# Nanobody substitutions against a PqqD family protein

The surface covered by this nanobody (VHH) comprised a short strand, its flanking loops and a neighboring helical face, where nonpolar and acidic side chains lay close together. The target was a PqqD family protein from an Oscillospiraceae bacterium. Every structure here was computed, and every gain, loss or neutral result is an estimate rather than a measurement.

Target sequence: MRRKHMKRNENYILRQVADEYILVPLTSDFDFNGIIALNEVGKEIYDLLPQVASQEELIERLYATFDAPREEITADAEGFLAALREEKILLD

Starting nanobody: EVQLVESGGGLVQAGGSLGLSCSASGLVSSILSMGWYRQAPGKQREFVARIYASVAMLYADTVKGRFTISRDNAKNTVYLQMNSLKPEDTAVYYCSSTTRSGVTYWGQGTLVTVSS

In silico complex, binder last:
Amino acid sequence: MRRKHMKRNENYILRQVADEYILVPLTSDFDFNGIIALNEVGKEIYDLLPQVASQEELIERLYATFDAPREEITADAEGFLAALREEKILLD
Amino acid sequence: EVQLVESGGGLVQAGGSLGLSCSASGLVSSILSMGWYRQAPGKQREFVARIYASVAMLYADTVKGRFTISRDNAKNTVYLQMNSLKPEDTAVYYCSSTTRSGVTYWGQGTLVTVSS
Repeated sequence: MRRKHMKRNENYILRQVADEYILVPLTSDFDFNGIIALNEVGKEIYDLLPQVASQEELIERLYATFDAPREEITADAEGFLAALREEKILLD
Repeated sequence: EVQLVESGGGLVQAGGSLGLSCSASGLVSSILSMGWYRQAPGKQREFVARIYASVAMLYADTVKGRFTISRDNAKNTVYLQMNSLKPEDTAVYYCSSTTRSGVTYWGQGTLVTVSS
């Protein structure tokens, strides 16, 4: 059975600038005039989105990867996904 | 059910630095993001920075490269480190939090005055 993965907006690319990870919009159609910076956990979440079908699967993958309490991983995933949806970077 | 208390405001000379903090209490488990807005006299309140769950930080163009938002997960406290301050940064700075249900709470505000 083929699973539907979470979908990122193709008009954003992730760039490493010096020691930071920045989401850079490829078009100028946005009202948001600023930058979106990610730490290492945020980068890992962003990279995993096309590989997972759900928030629950994302959390399981993160919990298997990071040495952190499950409740912290869950909060990080929830917060980040909410940010990406609000900015229309995650399309669902 | 979320209460926010800002601290750290004050008077600073142009080119200087100042750190703000905002502590959340009450139903803190419902908080999805925390951030800072500011309002100068006669101007509309404007976005400064927001942090989502310690992993994503959003900054307005006017403060990028000078301000840094961070969060202490254990204390439910968000910080705004302001460097290279300019007189146009003078404003009342408000802490805000947004919950999973979309409700936004605001602090009382803390005054930052940047003199030349």

Residues are numbered sequentially along each chain, without an antibody numbering scheme. Initially, the binder's CDR2 ran alongside the target strand, forming backbone hydrogen bonds with target Ile35, Ala37 and Asn39. Each step modified the current lead, the best design up to that point.

1. A56L, in CDR2, produced a large predicted gain. Binder Ala56 had touched only target Phe80, whereas leucine also reached Ile36, Leu38, Ala83 and Leu84. It probably filled a hydrophobic pocket between strand and helix, outweighing a few contacts lost elsewhere. This design became the current lead.

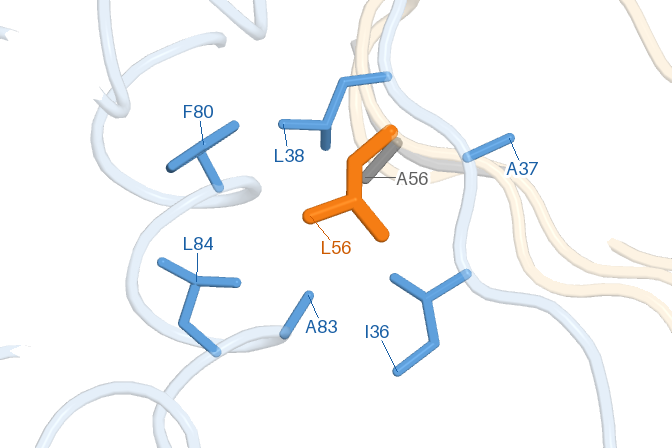
A56L is shown with target Ile36, Leu38, Phe80, Ala83 and Leu84, with the old side chain gray, the new one orange and target residues blue. Each close-up shows one of several predicted models, with close polar atoms joined by dashes; a bond that most other predictions lack is treated as absent in the text.

2. The CDR2 pair A53T + S54G ranked lower. Binder Ala53 had rested against target Asp76, but threonine leaned on Gly79 instead. Gly54 preserved the backbone hydrogen bond to target Asn39. Either threonine's bulk or glycine's flexibility could have been responsible.

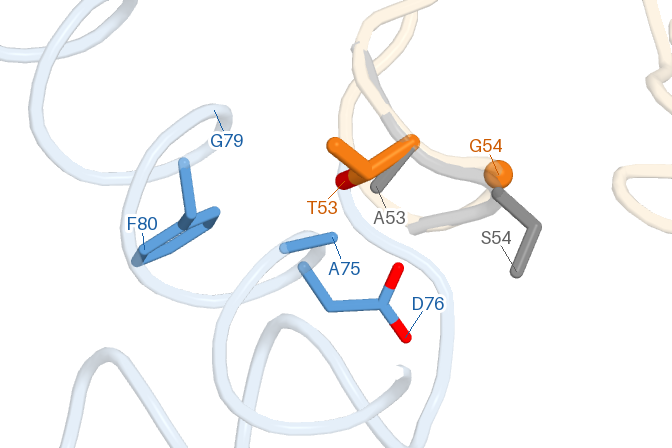
A53T + S54G is shown with target Ala75, Asp76, Gly79 and Phe80.

3. For L32N + R100Y, in CDR1 and CDR3, the predicted effect was negative. Binder Leu32 had lain against target Ala82, which asparagine only grazed. Tyr100, like the arginine before it, merely brushed target Glu78. The pair surrendered both a nonpolar contact and a positive charge near an acid, so the cause remained ambiguous.

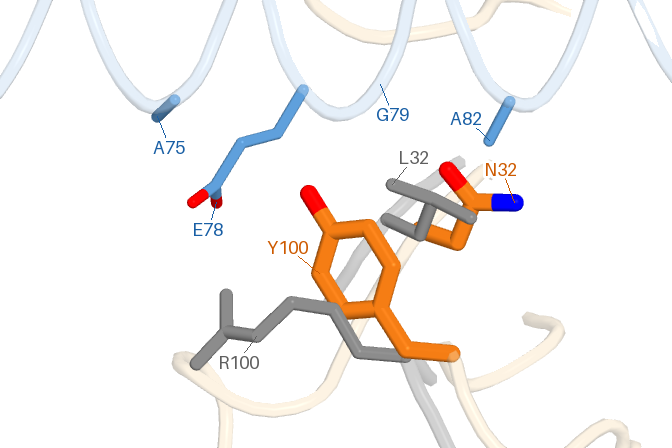
L32N + R100Y is shown with target Ala75, Glu78, Gly79 and Ala82.

4. L58I, in CDR2, left the ranking essentially unchanged. Isoleucine retained leucine's contacts with target Phe32 and Ile36 and added Glu87, while the binder's framework Phe47 lost touch with target Phe32. The two similar hydrophobic side chains seemed interchangeable, and the lead kept leucine.

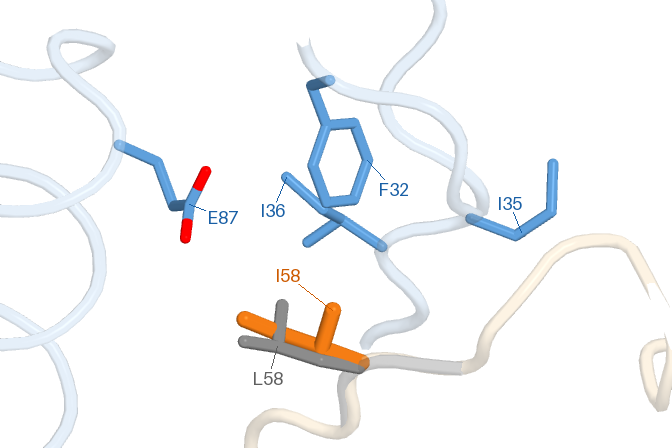
L58I is shown with target Phe32, Ile35, Ile36 and Glu87.

5. With L56W, the nanobody was expected to be a much weaker binder. Tryptophan touched everything leucine had, plus target Glu87 and Ile89, but binder Tyr52 lost its hydrogen bond to target Glu86. The double ring was probably too large for the pocket, a reminder that more contact need not mean a better fit.

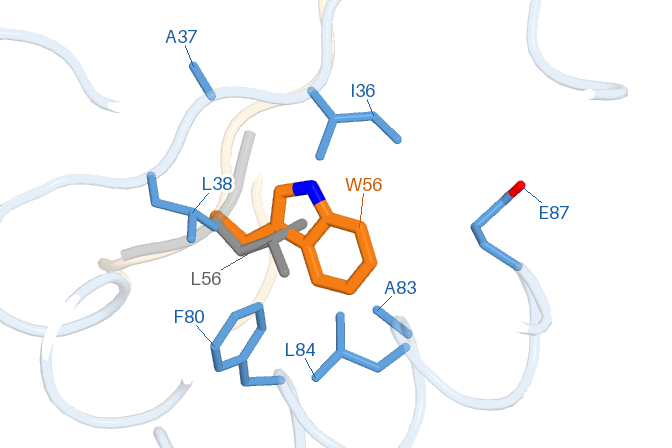
L56W is shown with target Ile36, Leu38, Phe80, Ala83, Leu84 and Glu87.

6. L32F brought a predicted loss. The ring extended leucine's contact with target Ala82 to Ala83, while binder Tyr52 lost both its contact with target Gly79 and its hydrogen bond to Glu86. The new bulk may have displaced this neighbor on the helix.

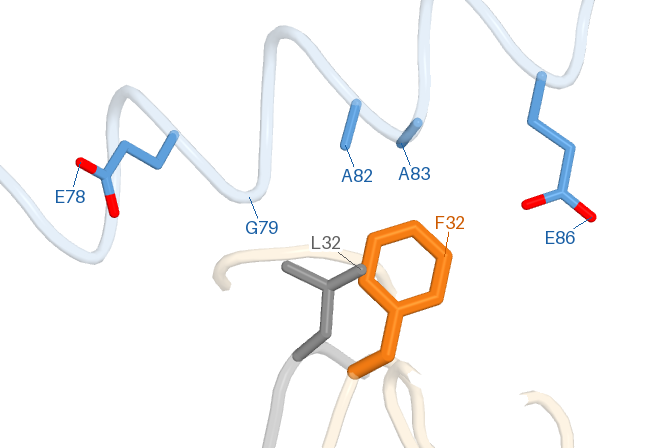
L32F is shown with target Gly79, Ala82, Ala83 and Glu86.

7. V55A, in CDR2, ranked below the current lead. Binder Val55 had nestled against target Asn39, Val41 and Phe80. Alanine preserved the backbone hydrogen bond to Asn39, but of those packing partners only Phe80 remained, suggesting that a methyl group left the site underfilled.

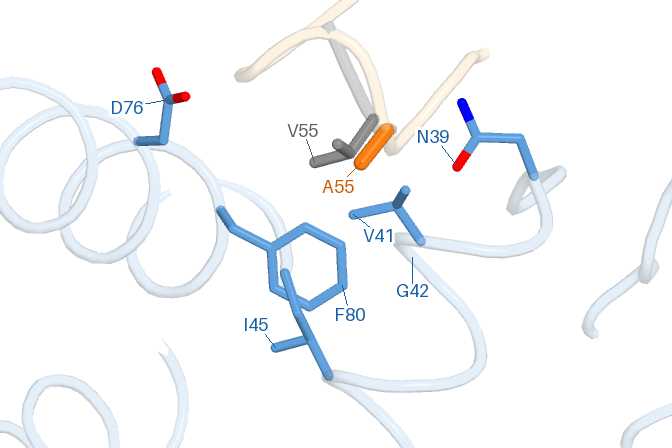
V55A is shown with target Asn39, Val41, Asp76 and Phe80.

8. The predicted effect of L32I + R100L was negative. Binder Ile32 only skimmed target Gly79 and Ala82, and Leu100 had no lasting contact where arginine had brushed Glu78. Both were hydrophobic, yet neither settled onto the helix, and their separate costs were unknown.

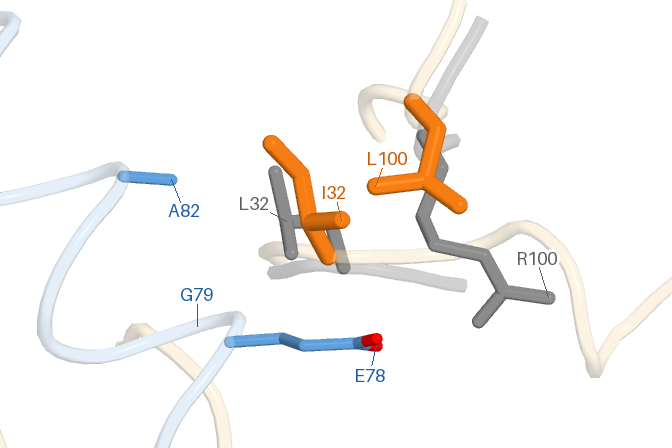
L32I + R100L is shown with target Glu78, Gly79 and Ala82.

9. L58E was expected to make a weaker binder. Glutamate still touched target Phe32, but lost leucine's contact with Ile36 and brought a negative charge close to Glu87. Repulsion and poorer nonpolar packing were both plausible causes.

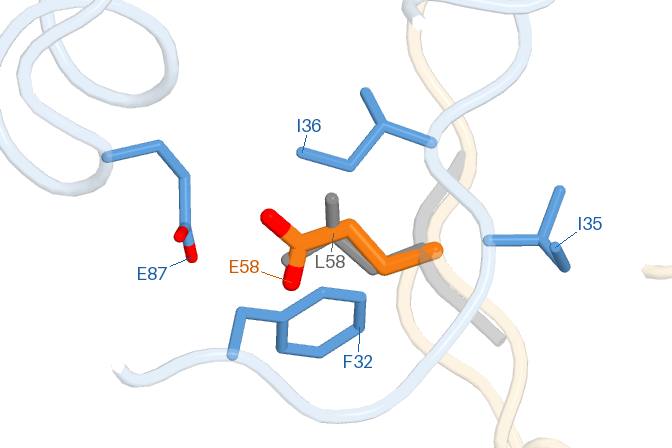
L58E is shown with target Phe32, Ile36 and Glu87.

10. S54T had a neutral predicted effect. Binder Thr54 kept serine's backbone hydrogen bond to target Asn39 and added a hydrogen bond to Asp76. Such a bond may do little more than replace one made with water, and the substitution was not retained.

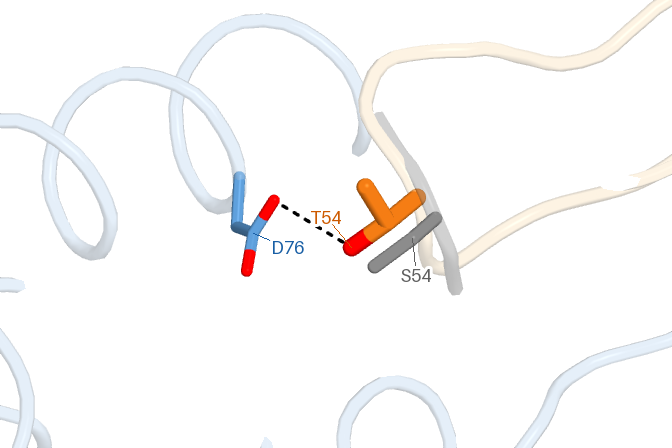
S54T is shown with target Asp76.

11. V55T ranked about level with the current lead. Threonine held the backbone bond to target Asn39 and the contact with Val41, while exchanging packing against Asn39 and Phe80 for Asp76. Its valine-like branched shape may explain why it was tolerated when alanine was not. Valine stayed.

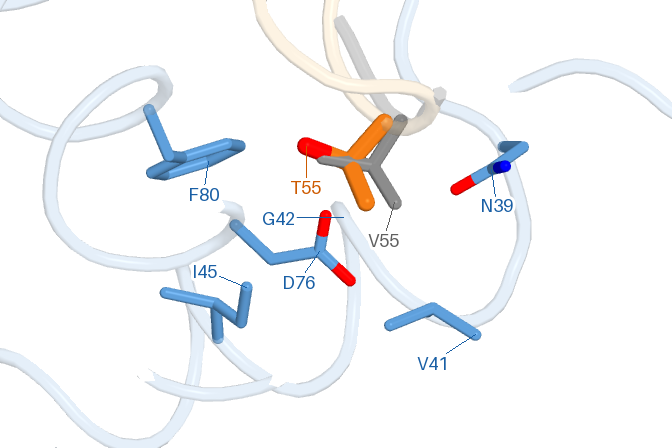
V55T is shown with target Asn39, Val41, Asp76 and Phe80.

12. A large predicted loss followed L32V + A53E. Binder Val32 lost leucine's hold on target Ala82, and Glu53 placed its charge beside target Asp76, where alanine had sat. Binder Tyr52 also disengaged from target Gly79 and Glu86. Repulsion probably contributed, although neither substitution was tested alone.

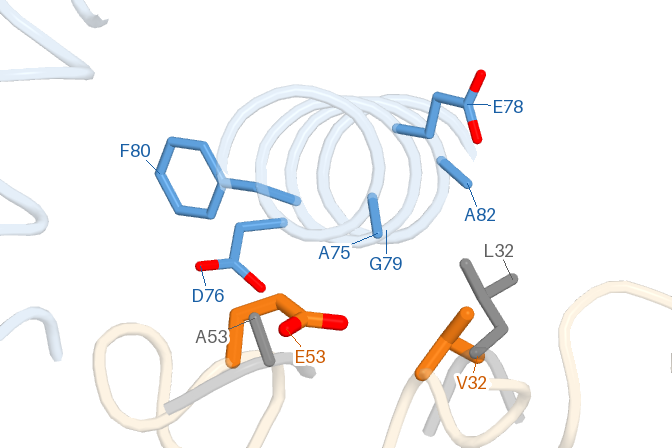
L32V + A53E is shown with target Asp76, Gly79 and Ala82.

13. For Y52F + L58M, both in CDR2, the predicted effect was positive. Binder Phe52 kept tyrosine's contacts with target Gly79 and Ala83 but lacked the hydroxyl that had bonded to Glu86, which now formed a salt bridge with binder Arg50. Met58 stayed on target Phe32 and traded Ile36 for Glu87. The salt bridge may have more than replaced the hydrogen bond, but neither substitution could be credited alone. Both entered the current lead.

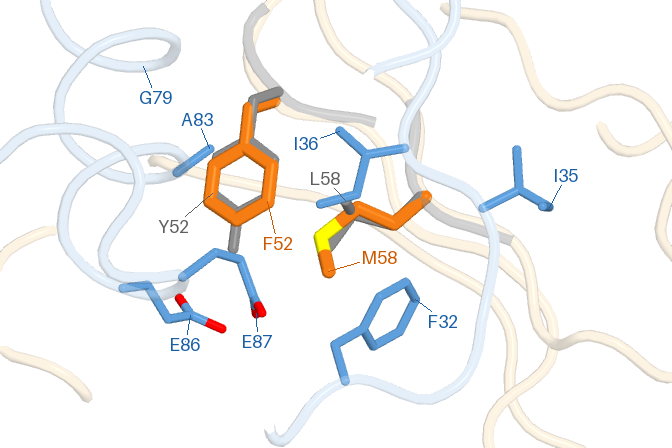
Y52F + L58M is shown with target Phe32, Ile36, Gly79, Ala83, Glu86 and Glu87.

14. M57I + R100H, in CDR2 and CDR3, ranked lower. Binder Ile57 kept the backbone bond to target Ala37 but lost methionine's packing against Ala37 and Leu38. In this lead, binder Arg100 formed a salt bridge with target Glu78, which the shorter, mostly uncharged histidine hardly reached. Either loss could have accounted for the result.

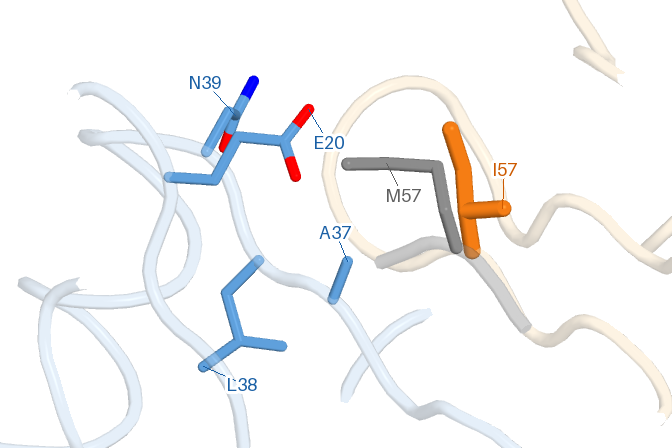
M57I is shown with target Ala37, Leu38 and Asn39.

15. L56F gave neither a predicted gain nor a loss. Phenylalanine touched the same target residues as leucine: Ile36, Leu38, Phe80, Ala83 and Leu84. The pocket apparently had room for a single ring, though not for tryptophan. Leucine remained in place.

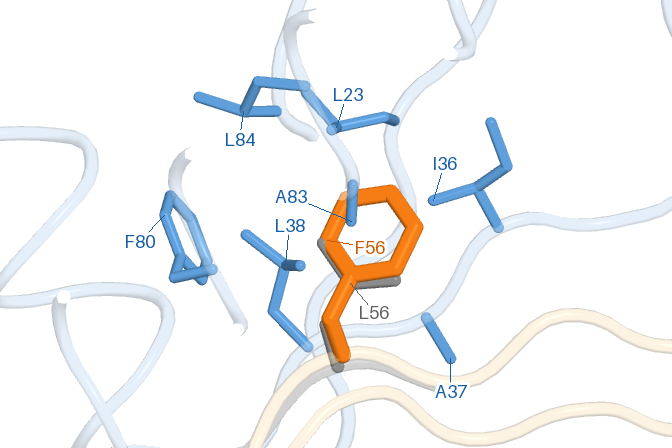
L56F is shown with target Ile36, Leu38, Phe80, Ala83 and Leu84.

16. With S54N, expected binding was about the same. Binder Asn54 made the same backbone hydrogen bond to target Asn39 as serine had. A main-chain contact would plausibly accept various small polar side chains, and serine was kept.

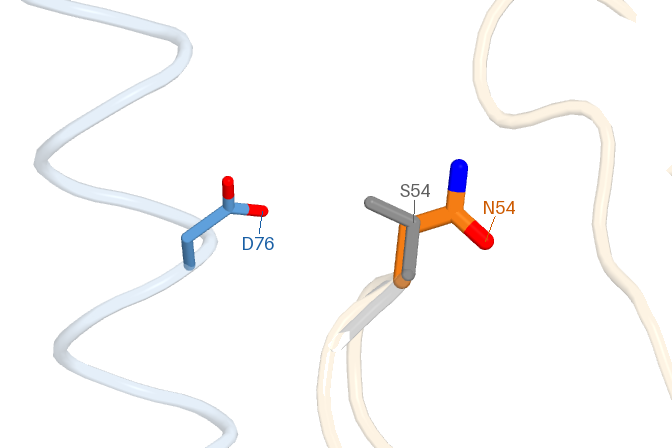
S54N is shown with target Asp76.

17. A53G was expected to yield a stronger binder. Glycine only brushed target Ala75, Asp76 and Gly79, giving up alanine's firmer contact with Asp76, but the backbone of binder Ser54 gained a hydrogen bond to Asp76. Binder Leu32 left target Ala82. Removing the methyl may have let the loop settle against the helix, consistent with the losses in pairs carrying larger residues here. This became the current lead.

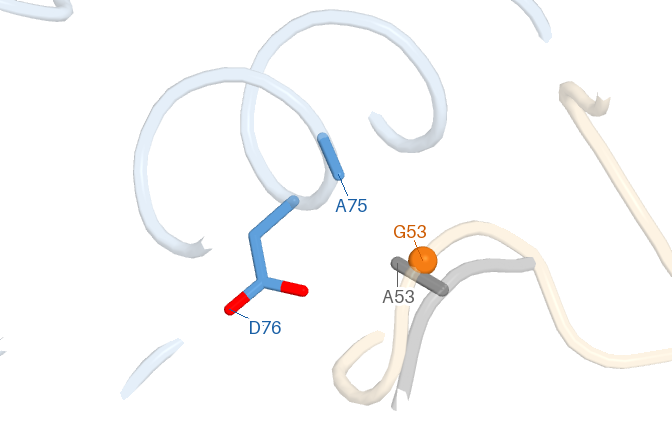
A53G is shown with target Ala75 and Asp76.

18. L32A resulted in a predicted loss. Binder Leu32 now rested on target Glu78, whereas alanine scarcely touched Gly79, and the salt bridge from binder Arg50 to target Glu86 disappeared. Alanine was probably too short to support this edge of the interface.

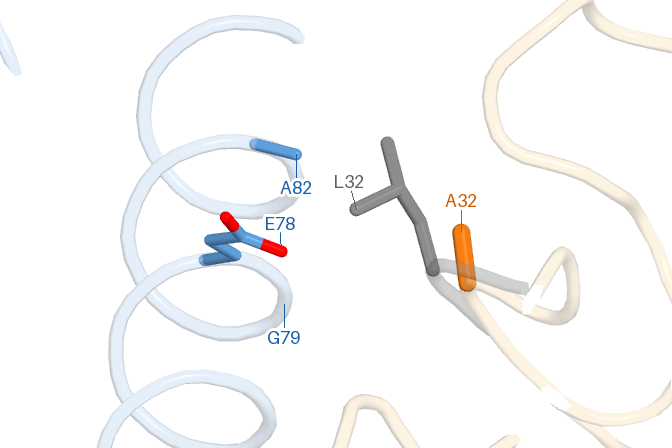
L32A is shown with target Glu78, Gly79 and Ala82.

19. L32Y ranked lower than the current lead. Tyrosine lay against target Ala82 instead of Glu78, and binder Leu56 regained contact with target Leu84. These shifts did not clearly explain the loss, although it matched the result with phenylalanine.

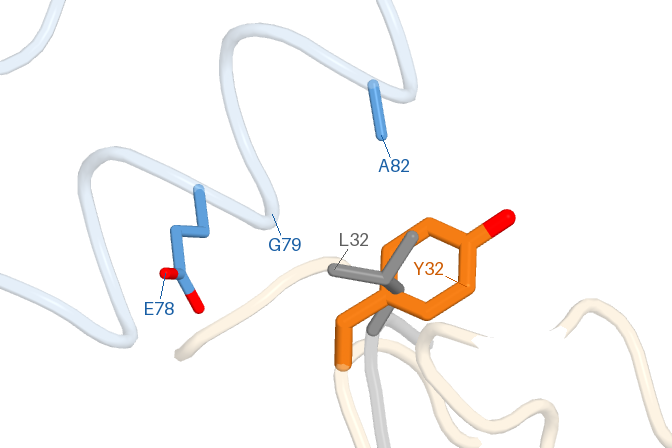
L32Y is shown with target Glu78, Gly79 and Ala82.

The best design overall came from step 17 and carried Y52F + A53G + A56L + L58M. It ranked far higher than the starting nanobody, and its interface was predicted with confidence.

Final nanobody: EVQLVESGGGLVQAGGSLGLSCSASGLVSSILSMGWYRQAPGKQREFVARIFGSVLMMYADTVKGRFTISRDNAKNTVYLQMNSLKPEDTAVYYCSSTTRSGVTYWGQGTLVTVSS

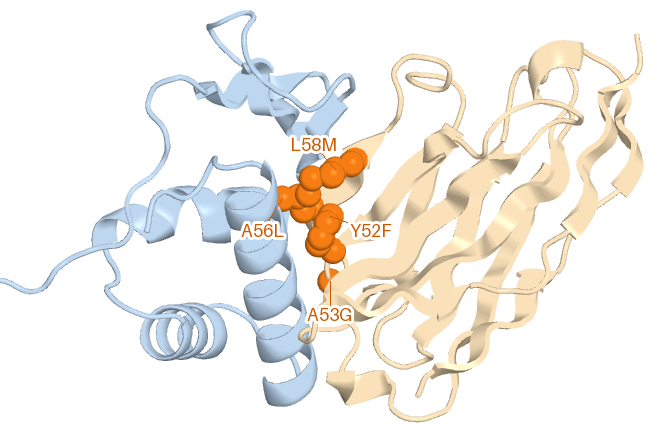
The final complex is shown with the target pale blue, the binder pale orange and the side chains that differ from the start as orange spheres.

Against this target, the predictions favored an interface carried by CDR2, with the backbones of binder residues 55, 57 and 59 bonded to target Asn39, Ala37 and Ile35. The clearest preference was for leucine or phenylalanine at binder position 56, in the pocket around target Ile36, Leu38 and Phe80. Elsewhere in the binder, they favored glycine at 53, valine or threonine at 55, a nonpolar chain at 58 and leucine at 32, while 54 accepted small polar residues. Phe52 and Met58 were supported only as a pair. Met57 and the salt bridges from Arg50 and Arg100 to target Glu86 and Glu78 looked worth preserving, although their separate contributions were untested.

The predictions disfavored tryptophan or alanine at binder position 56, alanine at 55, and alanine or aromatic rings at 32. They also argued against negative charge near target Glu87 and, less certainly, near Asp76.